Side-chain changes in an antibody Fv modelled against ThiS

A lone tryptophan, set in a short helix just beyond a pair of arginines, was the most distinctive residue of the site studied here. The target was the sulfur carrier protein ThiS from Parashewanella, and the binder an antibody Fv. All structures and binding effects below, however plausible, were predicted rather than measured.

Target sequence: MIQINYNGDQISIDKNSTILSAIEQAILLRDESISLKGIAVVYNNKVLPRRLWTETVCQQSDELQVFQAVAGG

Starting binder: VH: EVQLQESGPSLVKPSQTLSLTCSVTGDSITRGRNNWIRKFPGNKLEYMGYILGKGLYLYNPSLESRISITRDTSKNQYYLQLNSVTTEDTATYFCARGRPGAGFEYWGQGTTLTVSS VL: QAVVTQESALTTSPGETVTLTCRSSTGEVAGGLTANWVQEKPDHLFTGLIGGTSNRNPGVPARFSGSLIGDKAALTITGAQTEDEAIYFCALRSVDYVVFGGGTKLTVL

Backbone model:
Amino acid sequence: MIQINYNGDQISIDKNSTILSAIEQAILLRDESISLKGIAVVYNNKVLPRRLWTETVCQQSDELQVFQAVAGG
Amino acid sequence: EVQLQESGPSLVKPSQTLSLTCSVTGDSITRGRNNWIRKFPGNKLEYMGYILGKGLYLYNPSLESRISITRDTSKNQYYLQLNSVTTEDTATYFCARGRPGAGFEYWGQGTTLTVSS
Amino acid sequence: QAVVTQESALTTSPGETVTLTCRSSTGEVAGGLTANWVQEKPDHLFTGLIGGTSNRNPGVPARFSGSLIGDKAALTITGAQTEDEAIYFCALRSVDYVVFGGGTKLTVL
């Protein structure tokens, strides 16, 4: 297990998790209603393109911000 | 021991809605990705979609207009609904589960559905 | 739309090392796709072997390993056993889709 900051909250996720896996684990821990199609990811203060979500591995103390990036739905 | 069991009808008529249930024991459906996969005659697998959490889902684009995957945490079950079926939907339907990153760790035994007049 | 290609059949012998491959028509597995490997034995007995391209699921024998080889995902069985005779499917995953390959029938003689 490693600890990351997800939207301002510390959460525990599996070691060697990709960004996509980390988002899924965070949603399971928080029981959130969220659509992957409409979200953006900021990883350690840089926007992370969707193609990199499956190949970027989270590290201890990483910061992950996930938010809805739509202008009207 | 995690176990998955599909249930539902074995025969459905064209234009009807298929409804299947996956019953899960040995783990909570809230702890993983809850998938549906089907196997056509001729041994081809098609990924249909998943549900995770309250509303995170992914559907195969070819099915998106007809498919719905839902869950009931109090029964530890999740469901497949496929509208407007045709004979091309005849397949064996499987539920499968895994933790994020584990792929399709556990599978049910499958339930065969025939779509016929 | 992506097509995932696997060898249709392979034959090996007990104790030998065999490698199954999985390729996407859209190019590179290393370009943002992850591979999952699933074993099918008779009577629809499916078992997940590998997730995330190289992560062996708990309880899966150590002779199974997943990797990338060039532009393909690979499942390697080091020291094949007769019980490994099965059909092996790969599934390639992006953020937005999952596509199964056609499966490889492995015969162990």
């Amino acid at each position: 297990m490693i600890q990351i900051n997800y939207n301002g909250d510390q959460i525990s996720i599996d070691k060697n998790s990709t960004i996509l896996s980390a988002i899924e684990q965070a949603i399971l821990l928080r029981d959130e209603s969220i659509s992957l199609k409409g979200i953006a990811v900021v990883y350690n203060n840089k926007v992370l393109p969707r193609r990199l979500w499956t190949e970027t591995v989270c590290q201890q103390s990483d910061e992950l911000q996930v938010f809805q990036a739509v202008a009207g739905g | 021991e995690v176990q998955l069991q599909e249930s539902g009808p074995s025969l459905v008529k064209p234009s009807q809605t298929l409804s299947l249930t996956c019953s899960v024991t040995g783990d909570s459906i809230t702890r993983g990705r809850n998938n549906w996969i089907r196997k056509f005659p001729g041994n081809k697998l098609e990924y249909m979609g998943y549900i995770l959490g309250k509303g995170l889902y992914l559907y195969n684009p070819s099915l998106e207009s007809r498919i719905s995957i839902t869950r009931d945490t109090s029964k530890n079950q999740y469901y497949l609904q496929l509208n407007s079926v045709t004979t091309e939907d005849t397949a064996t339907y499987f539920c499968a589960r895994g933790r994020p990153g584990a792929g399709f760790e556990y599978w049910g035994q499958g339930t065969t559905l025939t779509v016929s007049s | 739309q992506a097509v995932v290609t696997q060898e249709s059949a392979l034959t090996t012998s007990p104790g030998e090392t065999v490698t199954l491959t999985c390729r996407s028509s859209t190019g590179e597995v290393a370009g943002g796709l992850t591979a999952n490997w699933v074993q099918e034995k008779p009577d629809h007995l499916f078992t997940g072997l590998i997730g995330g391209t190289s992560n062996r699921n708990p309880g899966v024998p150590a002779r199974f390993s997943g990797s990338l080889i060039g532009d393909k995902a690979a499942l390697t069985i080091t020291g094949a056993q007769t019980e490994d005779e099965a059909i092996y499917f790969c599934a390639l995953r992006s953020v937005d889709y999952v596509v199964f390959g056609g499966g490889t029938k492995l015969t162990v003689l």

Binder residues carry the prefix H: or L: for the heavy or light chain and are numbered sequentially along each, while target residues have no prefix. In the starting model, CDR-L3 lay against W53 and R50, and H:R33 and L:R93 formed salt bridges with E24. CDR-H2 covered I27, L28 and the following loop. Each design was made from, and compared with, the best so far, called the incumbent.

1. The first design changed L to Y at position H:52 and L to M at H:56. H:L52 had packed against E24, I27 and L28, and H:L56 against I27 and residues I34 to L36. Predicted binding was impaired. The complex could not be modelled reliably, though a bulky ring or a longer chain may have fitted this largely nonpolar patch poorly.

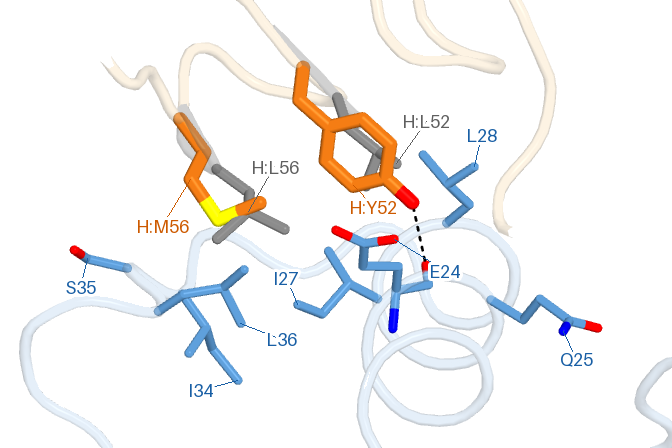
L to Y at H:52 and L to M at H:56 near E24, I27, L28 and L36, with old side chains gray, new ones orange and target residues blue. Each close-up shows one of several predicted models, with close polar atoms joined by dashes; only those that persist from model to model count as bonds in the text.

2. This design changed G to N at H:101, which had grazed S21, and V to A at L:95, which had rested on R50 and W53. Swapped into the incumbent, the pair boosted predicted binding and was carried forward. H:N101 hydrogen-bonded to S17 and S21, whose hydroxyls suit an amide. L:A95 kept the packing and added a backbone hydrogen bond to R50, perhaps because a smaller side chain allowed a closer approach. Elsewhere, H:Y57 gained backbone hydrogen bonds with I34 and L36, and H:L58 packed on L36. Either change could have driven the gain.

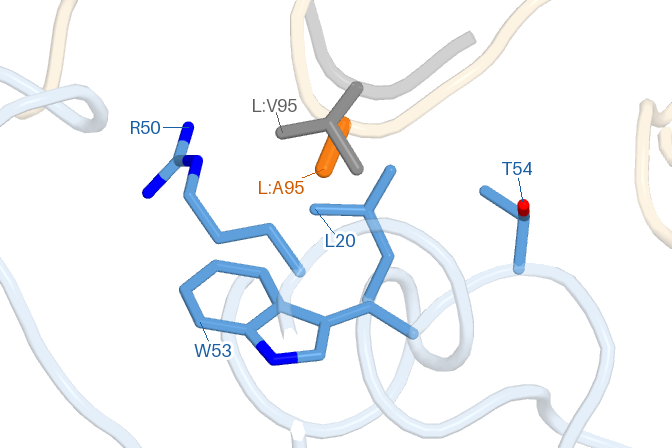
V to A at L:95, beside R50 and W53.

3. Next came K to N at H:54 and Y to L at H:57. The lysine had formed a salt bridge with D31, and the tyrosine had packed on I34 and S35 alongside its backbone bonds. The changes likely disfavored complex formation, and strongly. No dependable model emerged; the loss of a positive charge beside D31 was one possible cause.

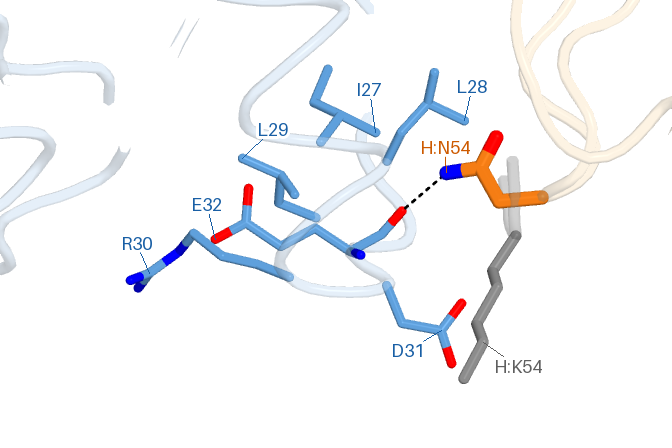
K to N at H:54, near D31 and E32.

4. This design combined L to N at H:52, G to M at H:55 and Y to V at H:57. H:L52 had packed on E24 and L28, H:G55 had skimmed E32 to I34, and H:Y57 had lain along I34 to L36. Relative to the incumbent, the Fv was predicted to be a far poorer binder. Its placement was uncertain, but a polar amide would be an unfavorable partner for L28, and replacing glycine may have strained the loop.

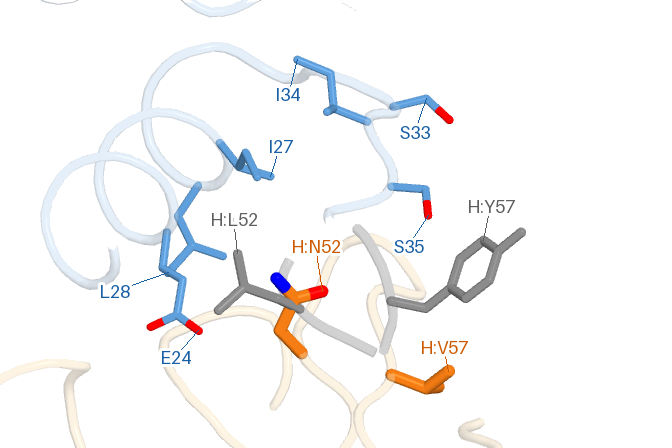
L to N at H:52 and Y to V at H:57, with E24, L28, I34 and S35.

5. The changes were N to W at H:34, which had no stable contact with the target, and Y to K at H:57, the residue lying along I34 to L36. Predicted affinity decreased, and no new contacts could be assigned. Tryptophan may have crowded the antibody's own interior, or lysine may have replaced the ring's packing poorly.

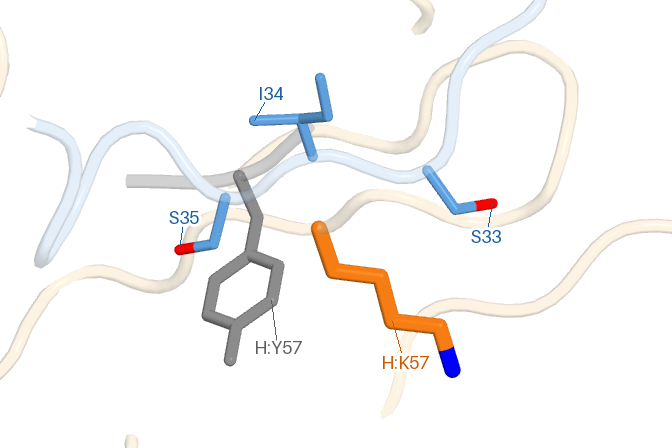
Y to K at H:57, beside S33, I34 and S35.

6. This design changed G to A at L:31, at the edge of E55, and R to F at L:93, which had packed on L20 and paired with E24. The modelling suggested probably no real difference in affinity, and the incumbent stayed. L:A31 still brushed E55, while L:F93 only grazed T54. H:L56 and H:Y57 also lost some contact with I34 and S35. The contacts did not explain this tolerance, though the L:R93 salt bridge appeared dispensable in this setting.

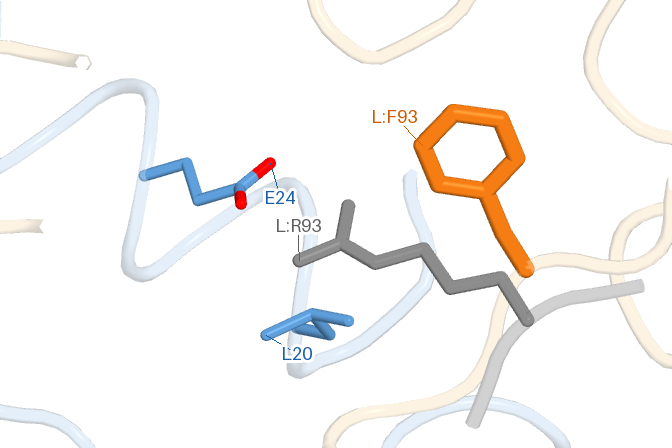
R to F at L:93, with L20 and E24.

7. The design joined K to I at H:54, L to I at H:56 and A to T at L:95. These positions had held D31, the I27, I34 and L36 patch, and R50 with W53, respectively. Predicted binding was severely impaired, and the binder had no well-defined position. Isoleucine could not pair with D31, and threonine restored bulk beside W53; either may have contributed.

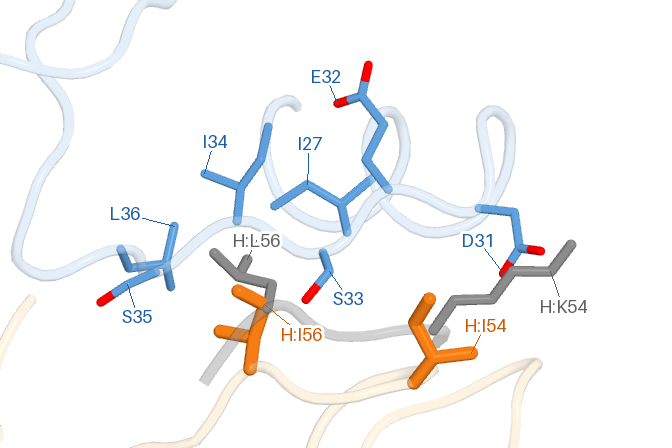
K to I at H:54 and L to I at H:56, near D31, I27, I34 and L36.

8. In the light chain, G to F at L:32 accompanied D to L at L:96. The glycine backbone had hydrogen-bonded to T54, and the aspartate had paired with R50. Introduced into the incumbent, the changes weakened predicted binding. The geometry was unresolved, but a ring may not have fitted so close to T54, and leucine offered R50 no countercharge.

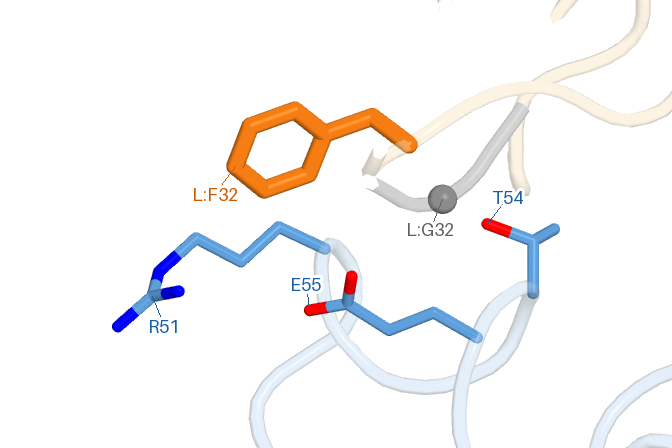
G to F at L:32, near R51, T54 and E55.

9. This design changed R to E at L:93, next to L20 and E24, and A to K at L:95, next to R50 and W53. The pair likely disfavored complex formation by a wide margin. No trustworthy structure resulted. Repulsion was a reasonable inference, since the earlier geometry would place glutamate near E24 and lysine near R50.

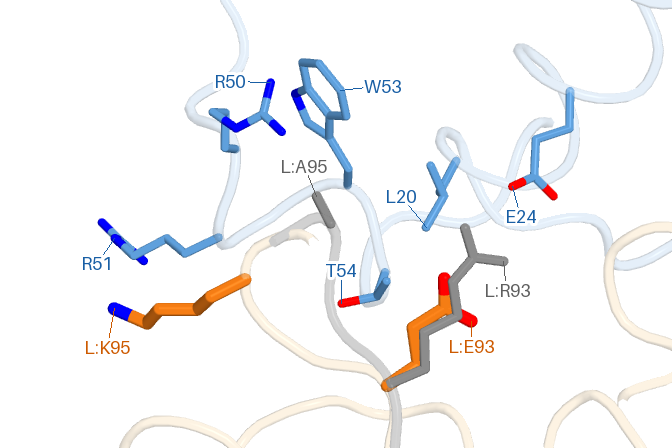
R to E at L:93 and A to K at L:95 near E24, R50 and W53, with the variant laid onto the earlier design's pose.

10. The changes were G to D at H:53, which had lightly contacted L28, and N to H at H:101, the partner of S17 and S21. Relative to the incumbent, this made a poorer binder in the prediction, with no reliable arrangement of the complex. A carboxylate may have been unwelcome beside L28, or histidine may have missed the serine hydroxyls.

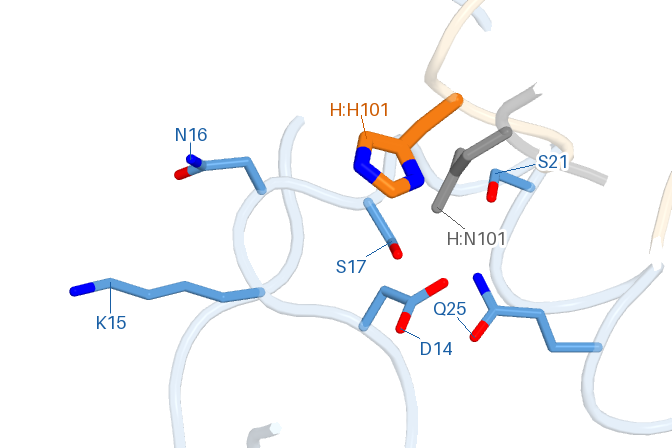
N to H at H:101, near S17, S21 and Q25.

11. This design changed Y to F at H:50, whose tyrosine had hydrogen-bonded to E24, and T to L at L:34, which had just reached T54. Predicted affinity increased, and the design became the incumbent. H:F50 retained only faint contact with E24, whereas L:L34 packed on T18 and T54. H:K54 gained packing on S33, H:L56 on S35, and H:R99 bridged to D14, while H:Y57 lost its backbone bonds and its packing on S35. Leucine plausibly covered the threonine methyl groups better, although the changes were not tested separately.

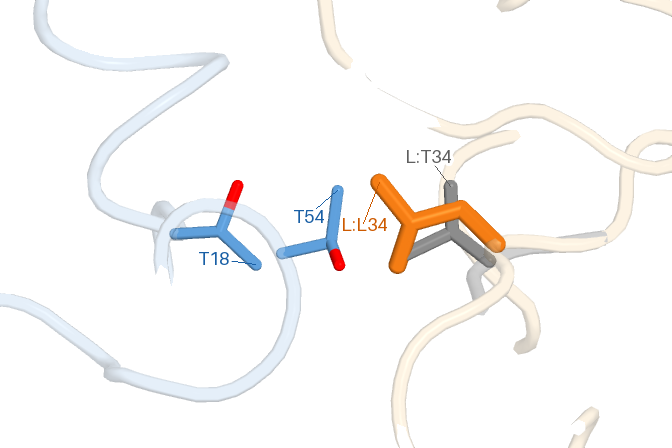
T to L at L:34, with T18 and T54.

12. Here G to A at L:32 was paired with R to G at L:93, replacing the residue bonded to T54 and the one contacting L20 and E24. The computed result was probably a large loss in affinity. No credible binding mode was found. Even a methyl group may have been too much at L:32, or glycine may have left a void at L:93 that phenylalanine had not.

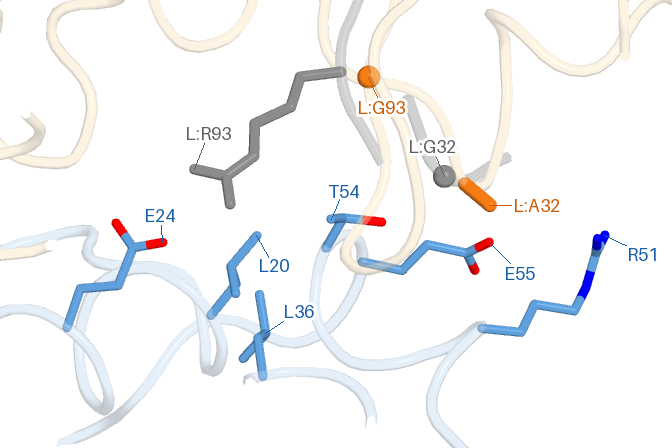
G to A at L:32 and R to G at L:93, with T54, L20 and E24.

13. The design comprised G to F at H:53, G to N at L:31 and G to L at L:32. The first glycine had skirted L28 and D31, the second had skirted E55, and the third had bonded to T54. Predicted binding was greatly impaired. Without a reliable model, crowding or loop strain from the added side chains remained conjecture.

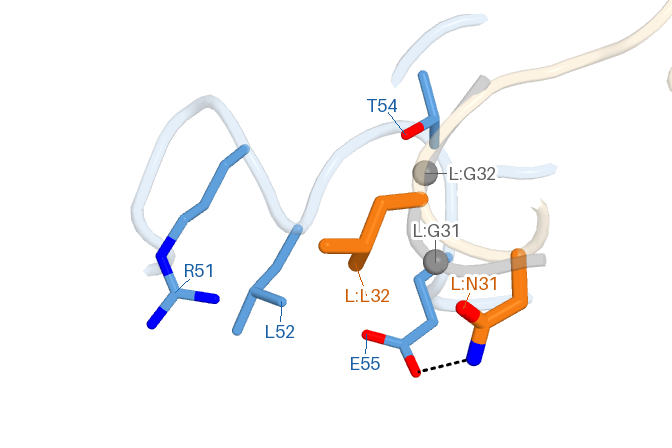
G to N at L:31 and G to L at L:32, near T54 and E55.

14. This design changed G to A at H:32, L to V at H:56 and L to F at L:33. H:G32 had grazed L28, H:L56 had packed on I27, S35 and L36, and L:L33 had grazed T54. Swapped into the incumbent, the set improved predicted binding and was retained. H:A32 still only brushed L28, H:V56 packed on I27, I34 and L36, and the L:F33 backbone hydrogen-bonded to T54. Compact valine may have nested better among the aliphatic residues, or the new bond may have steadied CDR-L1; no change was isolated.

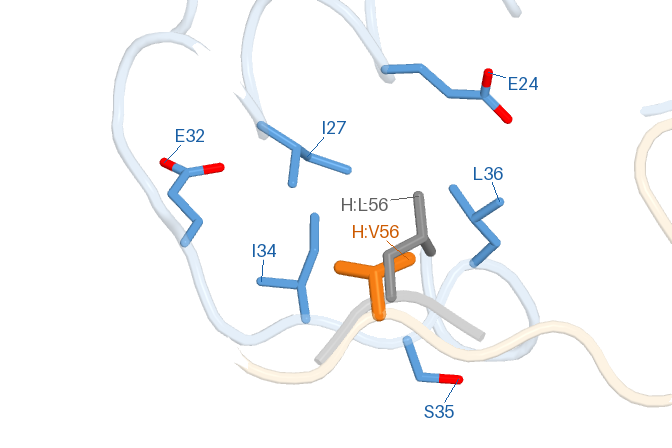
L to V at H:56, among I27, I34 and L36.

15. The changes were L to P at L:34, which had packed on T18 and T54, and R to G at L:93, which had contacted L20 and E24. They likely disfavored complex formation heavily, and the binder could not be placed with confidence. Proline may have distorted CDR-L1, although glycine at L:93 was also shared with design 12.

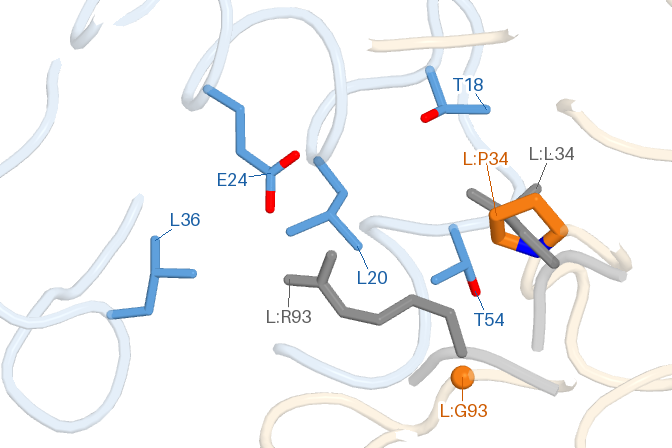
L to P at L:34 and R to G at L:93 near T18, T54, L20 and E24, with the variant laid onto the earlier design's pose.

16. This design changed V to K at H:56, on the I27, I34 and L36 patch, and G to T at L:32, bonded to T54. Relative to the incumbent, it was a much poorer predicted binder. H:K56 kept I27 and hydrogen-bonded to the I34 backbone but no longer packed on I34 or L36, and L:T32 merely grazed T54. H:L52 lost its packing on E24 and I27, and H:K54 its backbone bond with E32. New hydrogen bonds from H:R99 to Q25, H:N101 to K15 and L:G31 to T54 apparently did not compensate for the lost packing.

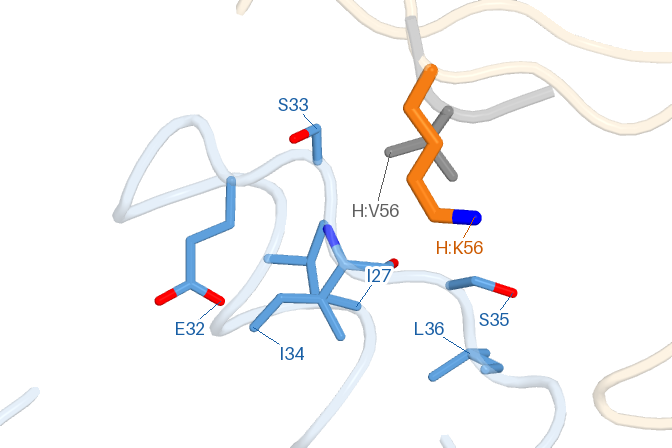
V to K at H:56 near I27, I34 and L36, with the old binder laid onto the new pose.

17. The design changed L to V at H:52, which had packed on E24, I27 and L28, and D to Q at L:96, which had paired with R50. Predicted affinity decreased sharply. H:V52 still met I27 and L28 but not E24, L:Q96 packed on R50 without a salt bridge, and L:A95 lost its packing on R50. Shorter reach, lost charge or both were the likely causes.

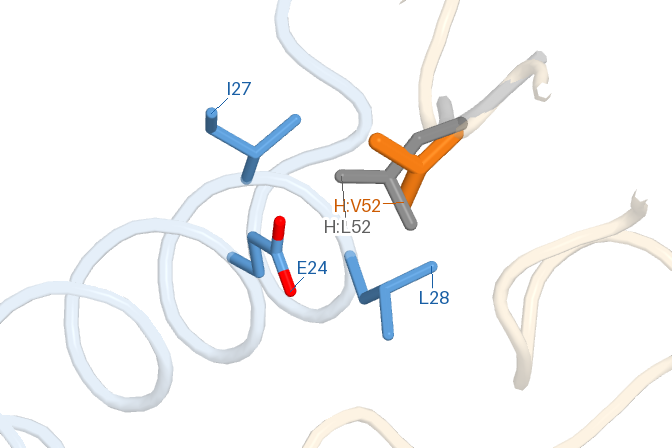
L to V at H:52, with E24, I27 and L28.

The best design overall was design 14, which accumulated the changes of designs 2, 11 and 14. Its interface was modelled with confidence, and its predicted binding far exceeded that of the start.

Final binder: VH: EVQLQESGPSLVKPSQTLSLTCSVTGDSITRARNNWIRKFPGNKLEYMGFILGKGVYLYNPSLESRISITRDTSKNQYYLQLNSVTTEDTATYFCARGRPNAGFEYWGQGTTLTVSS VL: QAVVTQESALTTSPGETVTLTCRSSTGEVAGGFLANWVQEKPDHLFTGLIGGTSNRNPGVPARFSGSLIGDKAALTITGAQTEDEAIYFCALRSADYVVFGGGTKLTVL

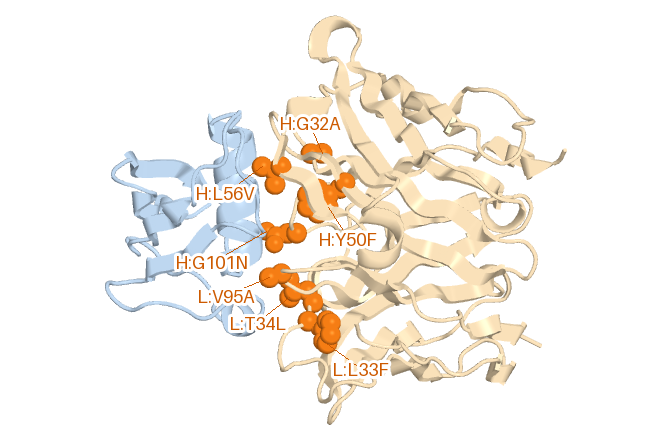
The whole final complex, with the target pale blue, the binder pale orange and side chains differing from the start as orange spheres.

Because changes always came in groups, the preferences at single positions remained inferences. On the nonpolar patch of I27, L28, I34 and L36, the predictions favored leucine at H:52 and valine at H:56, with H:F50 against L36 and H:P100 against the helix bearing L28. Around it they favored complementary charges: H:R33 and L:R93 at E24, H:R71 at D31 with H:K54 alongside, H:E64 at K37 and L:D96 at R50. They also favored an amide at H:101 for S17 and S21, a small residue at L:95 against R50 and W53, leucine at L:34 over T18 and T54, and backbone bonds to T54 from L:G32 and L:F33.

The predictions counted against designs that put polar or bulky residues on the nonpolar patch, set like charges near E24 or R50, neutralized L:D96, or replaced H:K54 or H:Y57. Glycine was best kept at L:32, H:53 and H:55, and best avoided at L:93, where phenylalanine had been tolerated.